The target was a copper chaperone, with this sequence: MELLIFCTDIKSRKKVRSISPTFNKHSDIINWSVDIEDIDNVLRIEATENLSEDDVINLVQTKGFFIQPLSD

The starting antibody Fv, numbered sequentially along each chain, was: VH: QLQLQESGPGLVKPSETLTLTCTVSGGSLGEDFGDLVWIRQPPGKGLEWIGHIDLDGKTKYNPSLKSRVTVSVDTSKNQFSLKLNSVAATDTALYYCARVSRGFPEDGRQIWGQGTLVTVSS VL: QSALTQPASVSGSPGQSITISCTGTSSDLGDDNLVSWYQQHPGKAPELMIYKNKFRLSGVSDRFSGSKSGNTASLTISGLQAEDEADYYCSSGDFLLNDVFGGGTKLTVL

Every structure and ranking below came from computation rather than experiment, so all statements about binding are predictions.

## Variant 1: Edits across three loops

Heavy Asp32Glu + Gly103Thr + Phe104His + light Lys52Ser ranked lower than the starting design, which remained the running best. The variant could not be placed reliably on the target, so its contacts were unknown.

Originally, light Lys52 hydrogen-bonded to the backbone of target Phe23, Asn24, His26 and Ile29, where a helix gave way to a loop. Lysine's long, positive side chain suits the exposed carbonyls at a helix end, and serine probably could not reach them. However, heavy Phe104, which lay against target Ile36, changed too, and no single edit could be blamed.

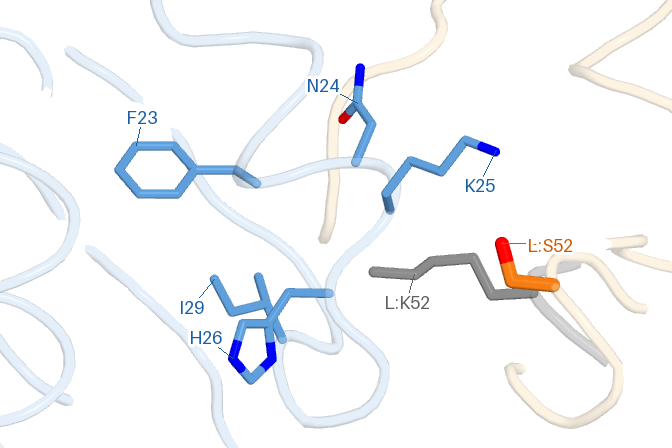
Light Lys52Ser is overlaid on the earlier pose, with the old side chain gray, the new one orange, and target Phe23, Asn24, His26 and Ile29 blue. Only one of the repeated predictions is pictured each time, with dashes for its possible hydrogen bonds; the text counts only contacts that most of the models share.

## Variant 2: Alanine in CDR-H3

Heavy Pro105Ala ranked about level with the running best and was not kept. Proline had grazed target Ser33, and alanine made similarly faint contact with Ser33, Val34 and Asp35. Elsewhere, new packing against target Arg13 and Ile30 came with the loss of heavy Gly30's backbone hydrogen bond to Arg13. These shifts may have offset one another.

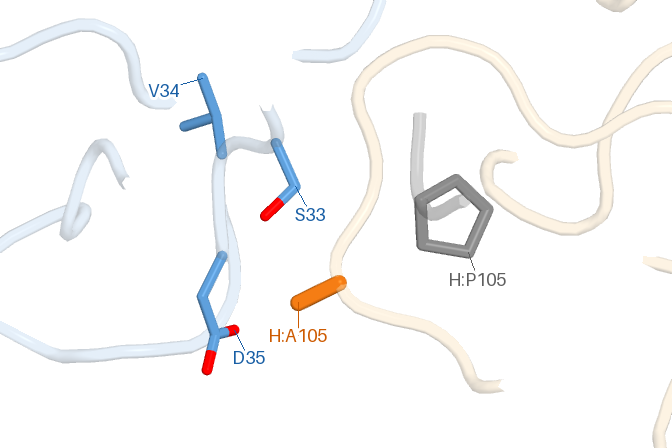
Heavy Pro105Ala is shown beside target Ser33, Val34 and Asp35.

## Variant 3: A side chain at heavy 103

Heavy Gly103Gln ranked higher and became the running best. Glycine at this CDR-H3 position had only brushed target Val16 and Trp32, whereas glutamine packed against Arg17 in the target's helix. Filling that space apparently outweighed two losses: heavy Gly30's hydrogen bond to target Arg13, and heavy Phe104's contact with target Ile36.

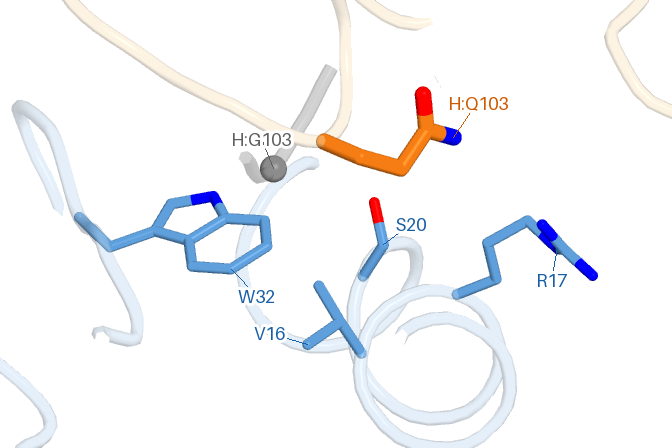
Heavy Gly103Gln is shown among target Val16, Arg17, Ser20 and Trp32.

## Variant 4: One edit on each chain

With heavy Phe33Asp + light Leu97Ile, the design ranked higher, and both edits were carried forward. Phenylalanine at heavy 33, in CDR-H1, had made no lasting contact, but aspartate settled against target Arg13. A negative side chain plausibly suited that positive neighbor, although no salt bridge appeared. Light 97 stayed off the target with either residue, and the two edits were never tested apart.

The contacts of CDR-H3 also shifted. Heavy Arg102 gained packing on target Arg17, and heavy Gln103 on Val16 and Trp32, while heavy Phe104, heavy Arg109 and light Phe95 gave up contacts.

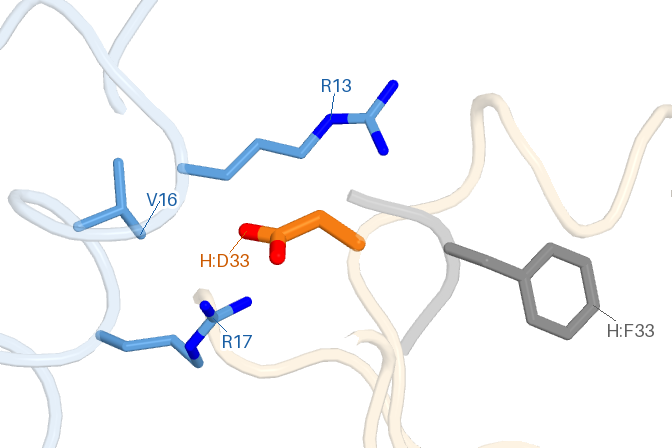
Heavy Phe33Asp is shown near target Arg13, Val16 and Arg17, with the old binder overlaid on the new pose.

## Variant 5: Two isoleucines

Heavy Pro105Ile + Gln110Ile ranked lower than the running best and was dropped. Ile105 packed against target Ser33, where proline had only skimmed Asn31 and Trp32, and heavy 110 had no stable contact before or after. The contacts did not explain the decline. One possibility is that the branched side chains disturbed the shape of CDR-H3.

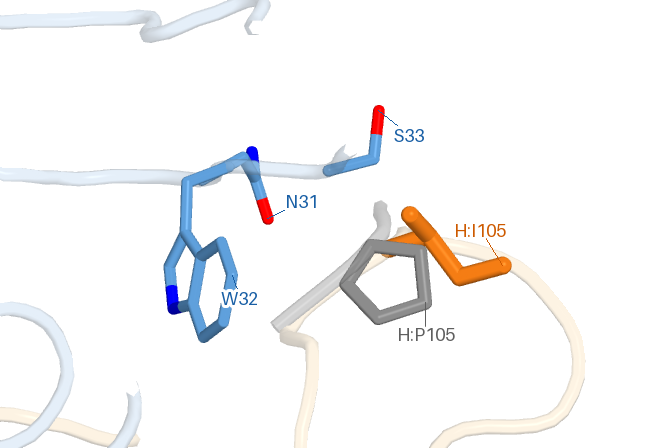
Heavy Pro105Ile is shown alongside target Asn31, Trp32 and Ser33.

## Variant 6: Neighbors in CDR-H3

The pair heavy Arg102Leu + Gln103Gly ranked lower, leaving the running best unchanged. Leucine preserved arginine's packing on target Arg17 and its backbone hydrogen bonds to Ser20 and Asn24.

The larger change was next door. Heavy Gln103 had been nestled against target Val16, Trp32 and Ser33 while hydrogen-bonding to the backbone of Val34, spanning helix and strand. Glycine kept only a slight touch on Trp32. Together with variant 3, this pointed to the missing glutamine as the likely cause.

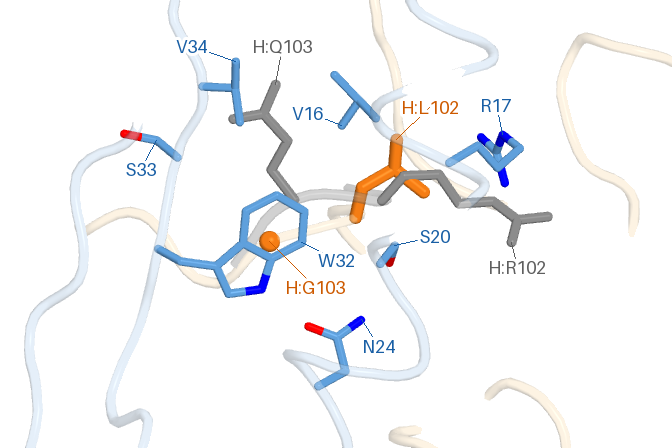
Heavy Arg102Leu + Gln103Gly is shown with target Val16, Arg17, Ser20, Asn24, Trp32, Ser33 and Val34.

## Variant 7: A charge reversal

Heavy Glu31Arg left the ranking essentially unchanged and was not adopted. Glutamate had made a backbone hydrogen bond to target Arg13, while arginine formed a salt bridge with target Glu37 instead. The exchange seemed to be an even one, perhaps because surface salt bridges compete with water and often add little.

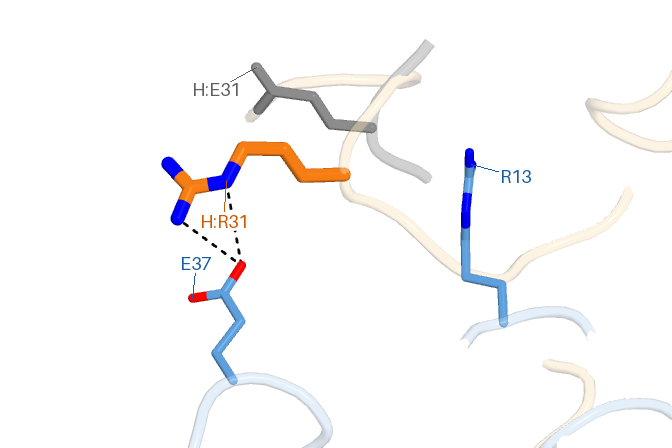
Heavy Glu31Arg is shown with target Arg13 and Glu37.

## Variant 8: Three tyrosines and an asparagine

Heavy Asp32Tyr + Asp33Tyr + Arg102Asn + light Lys52Tyr ranked far lower and was discarded. No trustworthy arrangement of the complex emerged, so only the old contacts offered clues. The edits removed the negative charges of both aspartates near target Arg13, shortened the side chain resting on target Arg17, and put a bulky ring where light Lys52 had bonded to the helix end. Both variants that replaced this lysine lacked a reliable pose, suggesting an anchoring role, though each carried other edits.

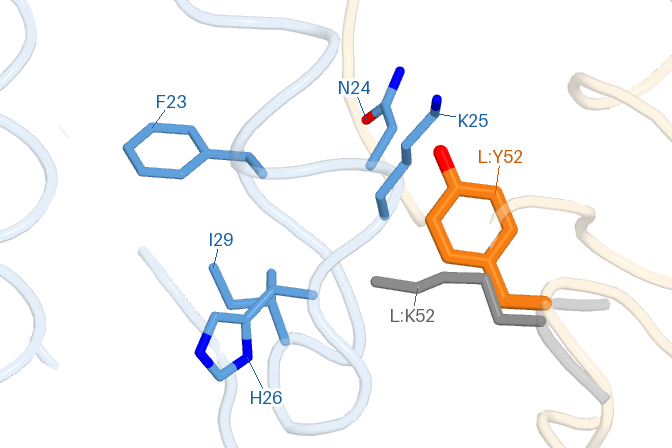
Light Lys52Tyr is overlaid on the earlier pose beside target Phe23, Asn24, Lys25, His26 and Ile29.

## Variant 9: Smaller heavy-chain residues

The combination heavy Asp32Gly + Arg102Pro + Gln103Gly + Gln110Ala ranked far lower than the running best, which stayed in place. Pro102 packed on target Val16 instead of Arg17 and kept the backbone hydrogen bond to Ser20, but not the one to Asn24. Gly103 again surrendered glutamine's packing and its bond to target Val34. Contacts at heavy 32 and 110 hardly changed.

Gains elsewhere, including a salt bridge from heavy Asp33 to target Arg13, did not compensate. Beyond the lost contacts, adding two glycines and a proline may have altered the loops' preferred shapes.

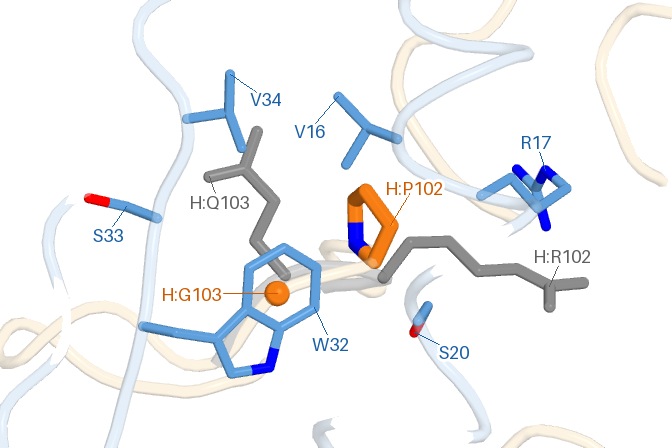
Heavy Arg102Pro + Gln103Gly is shown with target Val16, Arg17, Ser20, Trp32, Ser33 and Val34.

## Variant 10: CDR-H1 and CDR-H3 together

Heavy Gly30Glu + Asp35Phe + Arg102Leu + Glu106Ser ranked higher, and all four edits entered the running best. Leu102, this time with Gln103 intact, packed on target Val16 as well as Arg17 and retained the backbone hydrogen bond to Ser20. Leucine plausibly suited this spot by supplying nonpolar surface without placing a positive charge beside Arg17.

Heavy Phe35 picked up a glancing contact with target Arg17, while Glu30 and Ser106 kept their predecessors' contacts. Heavy 102's bond to target Asn24 disappeared, as did heavy Asp56's salt bridge to Arg17. The credit belonged to the set as a whole.

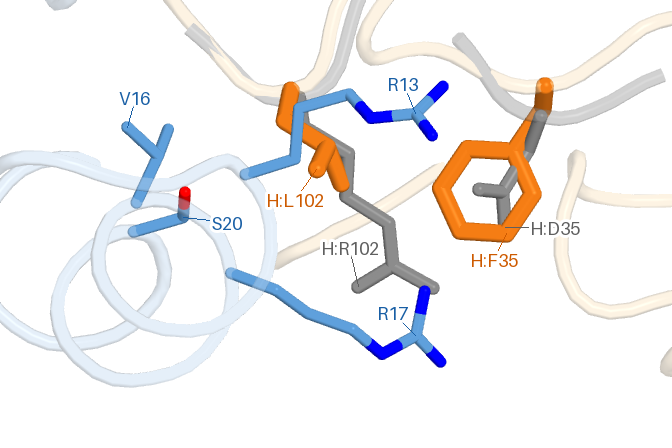
Heavy Arg102Leu + Asp35Phe is shown near target Arg13, Val16, Arg17 and Ser20.

## Variant 11: Leucine and tyrosine

Heavy Asp33Leu + light Phe55Tyr ranked lower and was set aside. Leucine still lay against target Arg13, but offered no complementary charge. In CDR-L2, phenylalanine had covered target Ile30 and Thr48, whereas tyrosine, with its added hydroxyl, held only Ile30. Either change could have been responsible, and the return of heavy Asp56's salt bridge to target Arg17 did not rescue the variant.

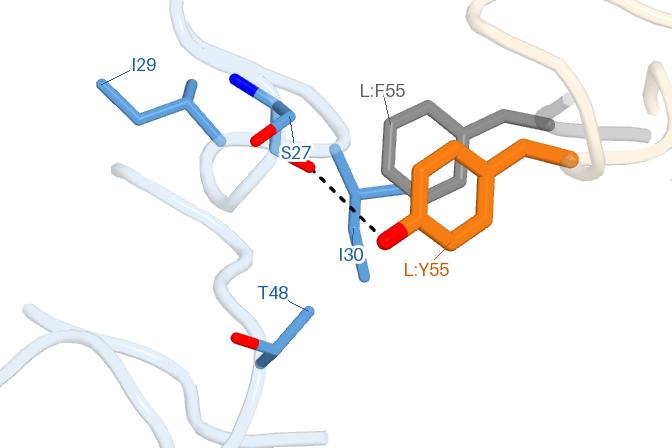
Light Phe55Tyr is shown beside target Ser27, Ile29, Ile30 and Thr48.

## Variant 12: Lysines and aromatic rings

With heavy Glu30Lys + Asp33Trp + Phe104Tyr + light Phe55Lys, the design ranked far lower, so none of the edits was kept. Heavy 30 and 33 both lost hold of target Arg13, plausibly because a positive lysine and a bulky tryptophan suited it less than the acidic residues had.

Heavy Tyr104 preserved the packing on target Asn24 and the backbone-to-backbone hydrogen bond with Trp32, and added contact with Asn31. Light Lys55 traded target Thr48 for a salt bridge with Glu46, while light Tyr51 lost its bond to the backbone of target Ile30. Once again, a new salt bridge did not ensure a higher rank.

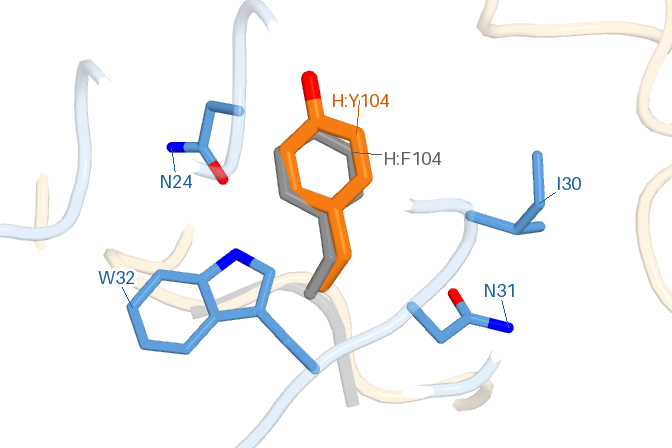
Heavy Phe104Tyr is shown with target Asn24, Ile30, Asn31 and Trp32.

## Variant 13: Proline in CDR-L2

Light Leu57Pro ranked higher and took over as the running best. Neither residue made a persistent contact with the target, and the only gain was on the other chain, where heavy Leu55 packed against target Arg13. Proline restricts the backbone and may have steadied CDR-L2, but the contacts gave no direct explanation.

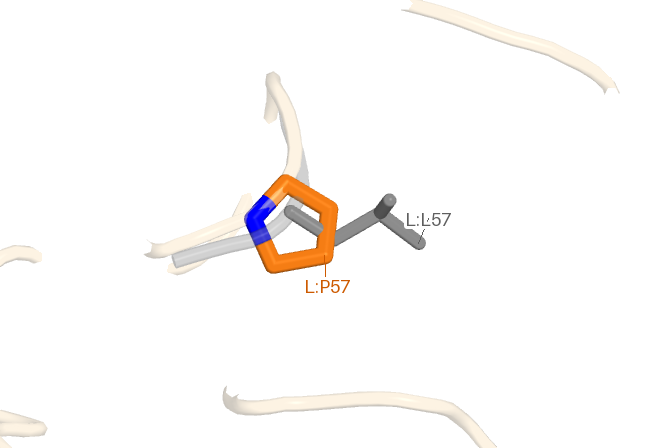
Light Leu57Pro is shown with no target residue near enough to draw.

## Variant 14: Asparagine at heavy 108

The single edit heavy Gly108Asn ranked far lower and was rejected. Neither glycine nor asparagine engaged the target. Light Phe55 lost target Thr48 and light Phe95 gained target Asn24, shifts that seemed too small to explain the fall. Glycine tolerates tight spaces and unusual backbone angles, and CDR-H3 may have depended on that here.

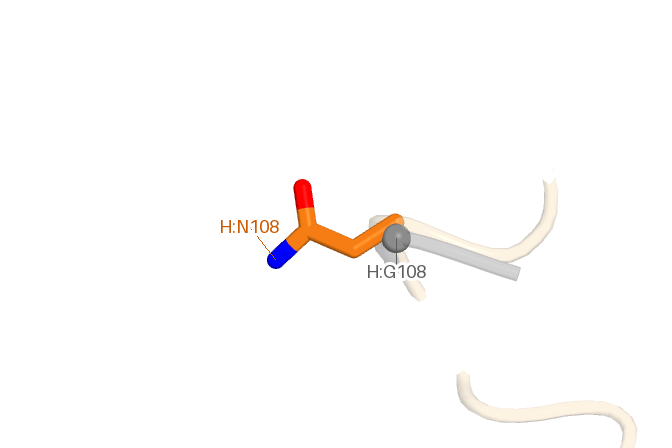
Heavy Gly108Asn is shown without any target residue in drawing range.

## Variant 15: A framework position

Light Tyr51Ile ranked far lower than the running best and was not retained. Although it belonged to the framework, the tyrosine had hydrogen-bonded to target Asn31. Isoleucine, shorter and lacking a hydroxyl, made no stable contact. The lost bond probably contributed, and the ring may also have supported the neighboring light Lys52.

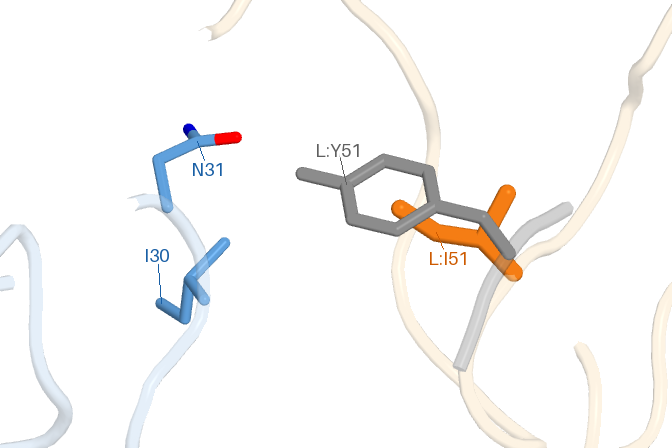
Light Tyr51Ile is shown beside target Ile30 and Asn31.

## The final design

Variant 13 was the overall best, with this sequence: VH: QLQLQESGPGLVKPSETLTLTCTVSGGSLEEDDGFLVWIRQPPGKGLEWIGHIDLDGKTKYNPSLKSRVTVSVDTSKNQFSLKLNSVAATDTALYYCARVSLQFPSDGRQIWGQGTLVTVSS VL: QSALTQPASVSGSPGQSITISCTGTSSDLGDDNLVSWYQQHPGKAPELMIYKNKFRPSGVSDRFSGSKSGNTASLTISGLQAEDEADYYCSSGDFLINDVFGGGTKLTVL

It carried heavy Gly30Glu + Phe33Asp + Asp35Phe + Arg102Leu + Gly103Gln + Glu106Ser and light Leu57Pro + Leu97Ile. It ranked far higher than the starting design, and its interface was predicted with confidence.

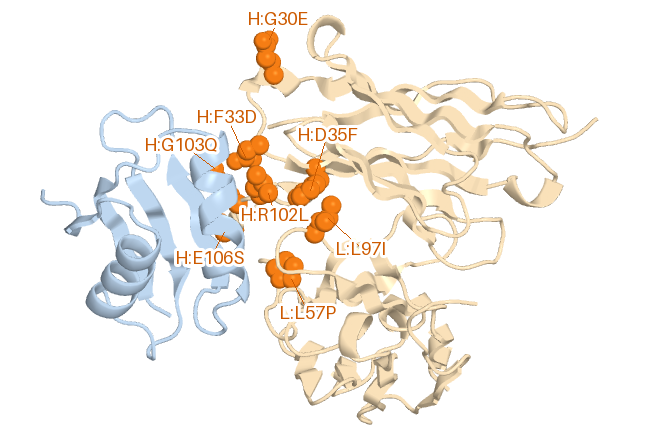
The final complex is shown with the target pale blue, the binder pale orange, and side chains that differ from the start as orange spheres.

## What this target wanted

The predictions favored a CDR-H3 that engaged the target's helix and strand together. Glutamine at heavy 103 had the clearest support, packing on target Val16, Trp32 and Ser33 and bonding to the Val34 backbone. It was flanked by nonpolar side chains, heavy Leu102 on target Arg17 and heavy Phe104 on Asn24 and Trp32, both also making backbone hydrogen bonds. Acidic partners appeared to suit the target's arginines, with heavy Asp33 against Arg13 and heavy Asp54 bridging to Arg17.

On the light chain, the predictions favored keeping tyrosine at 51 for target Asn31 and, less certainly, lysine at 52 for the helix end and phenylalanine at 55 for Ile30 and Thr48. Light Leu34, Phe95 and Leu96 added nonpolar packing around target Pro21, Asn24 and Lys25. Away from the interface, glycine at heavy 108 and proline at light 57 were preferred.

The predictions argued against stripping the side chain from heavy 103, replacing the light chain's hydrogen-bonding residues, trading established contacts for a salt bridge, or assuming that a residue clear of the target was free to change.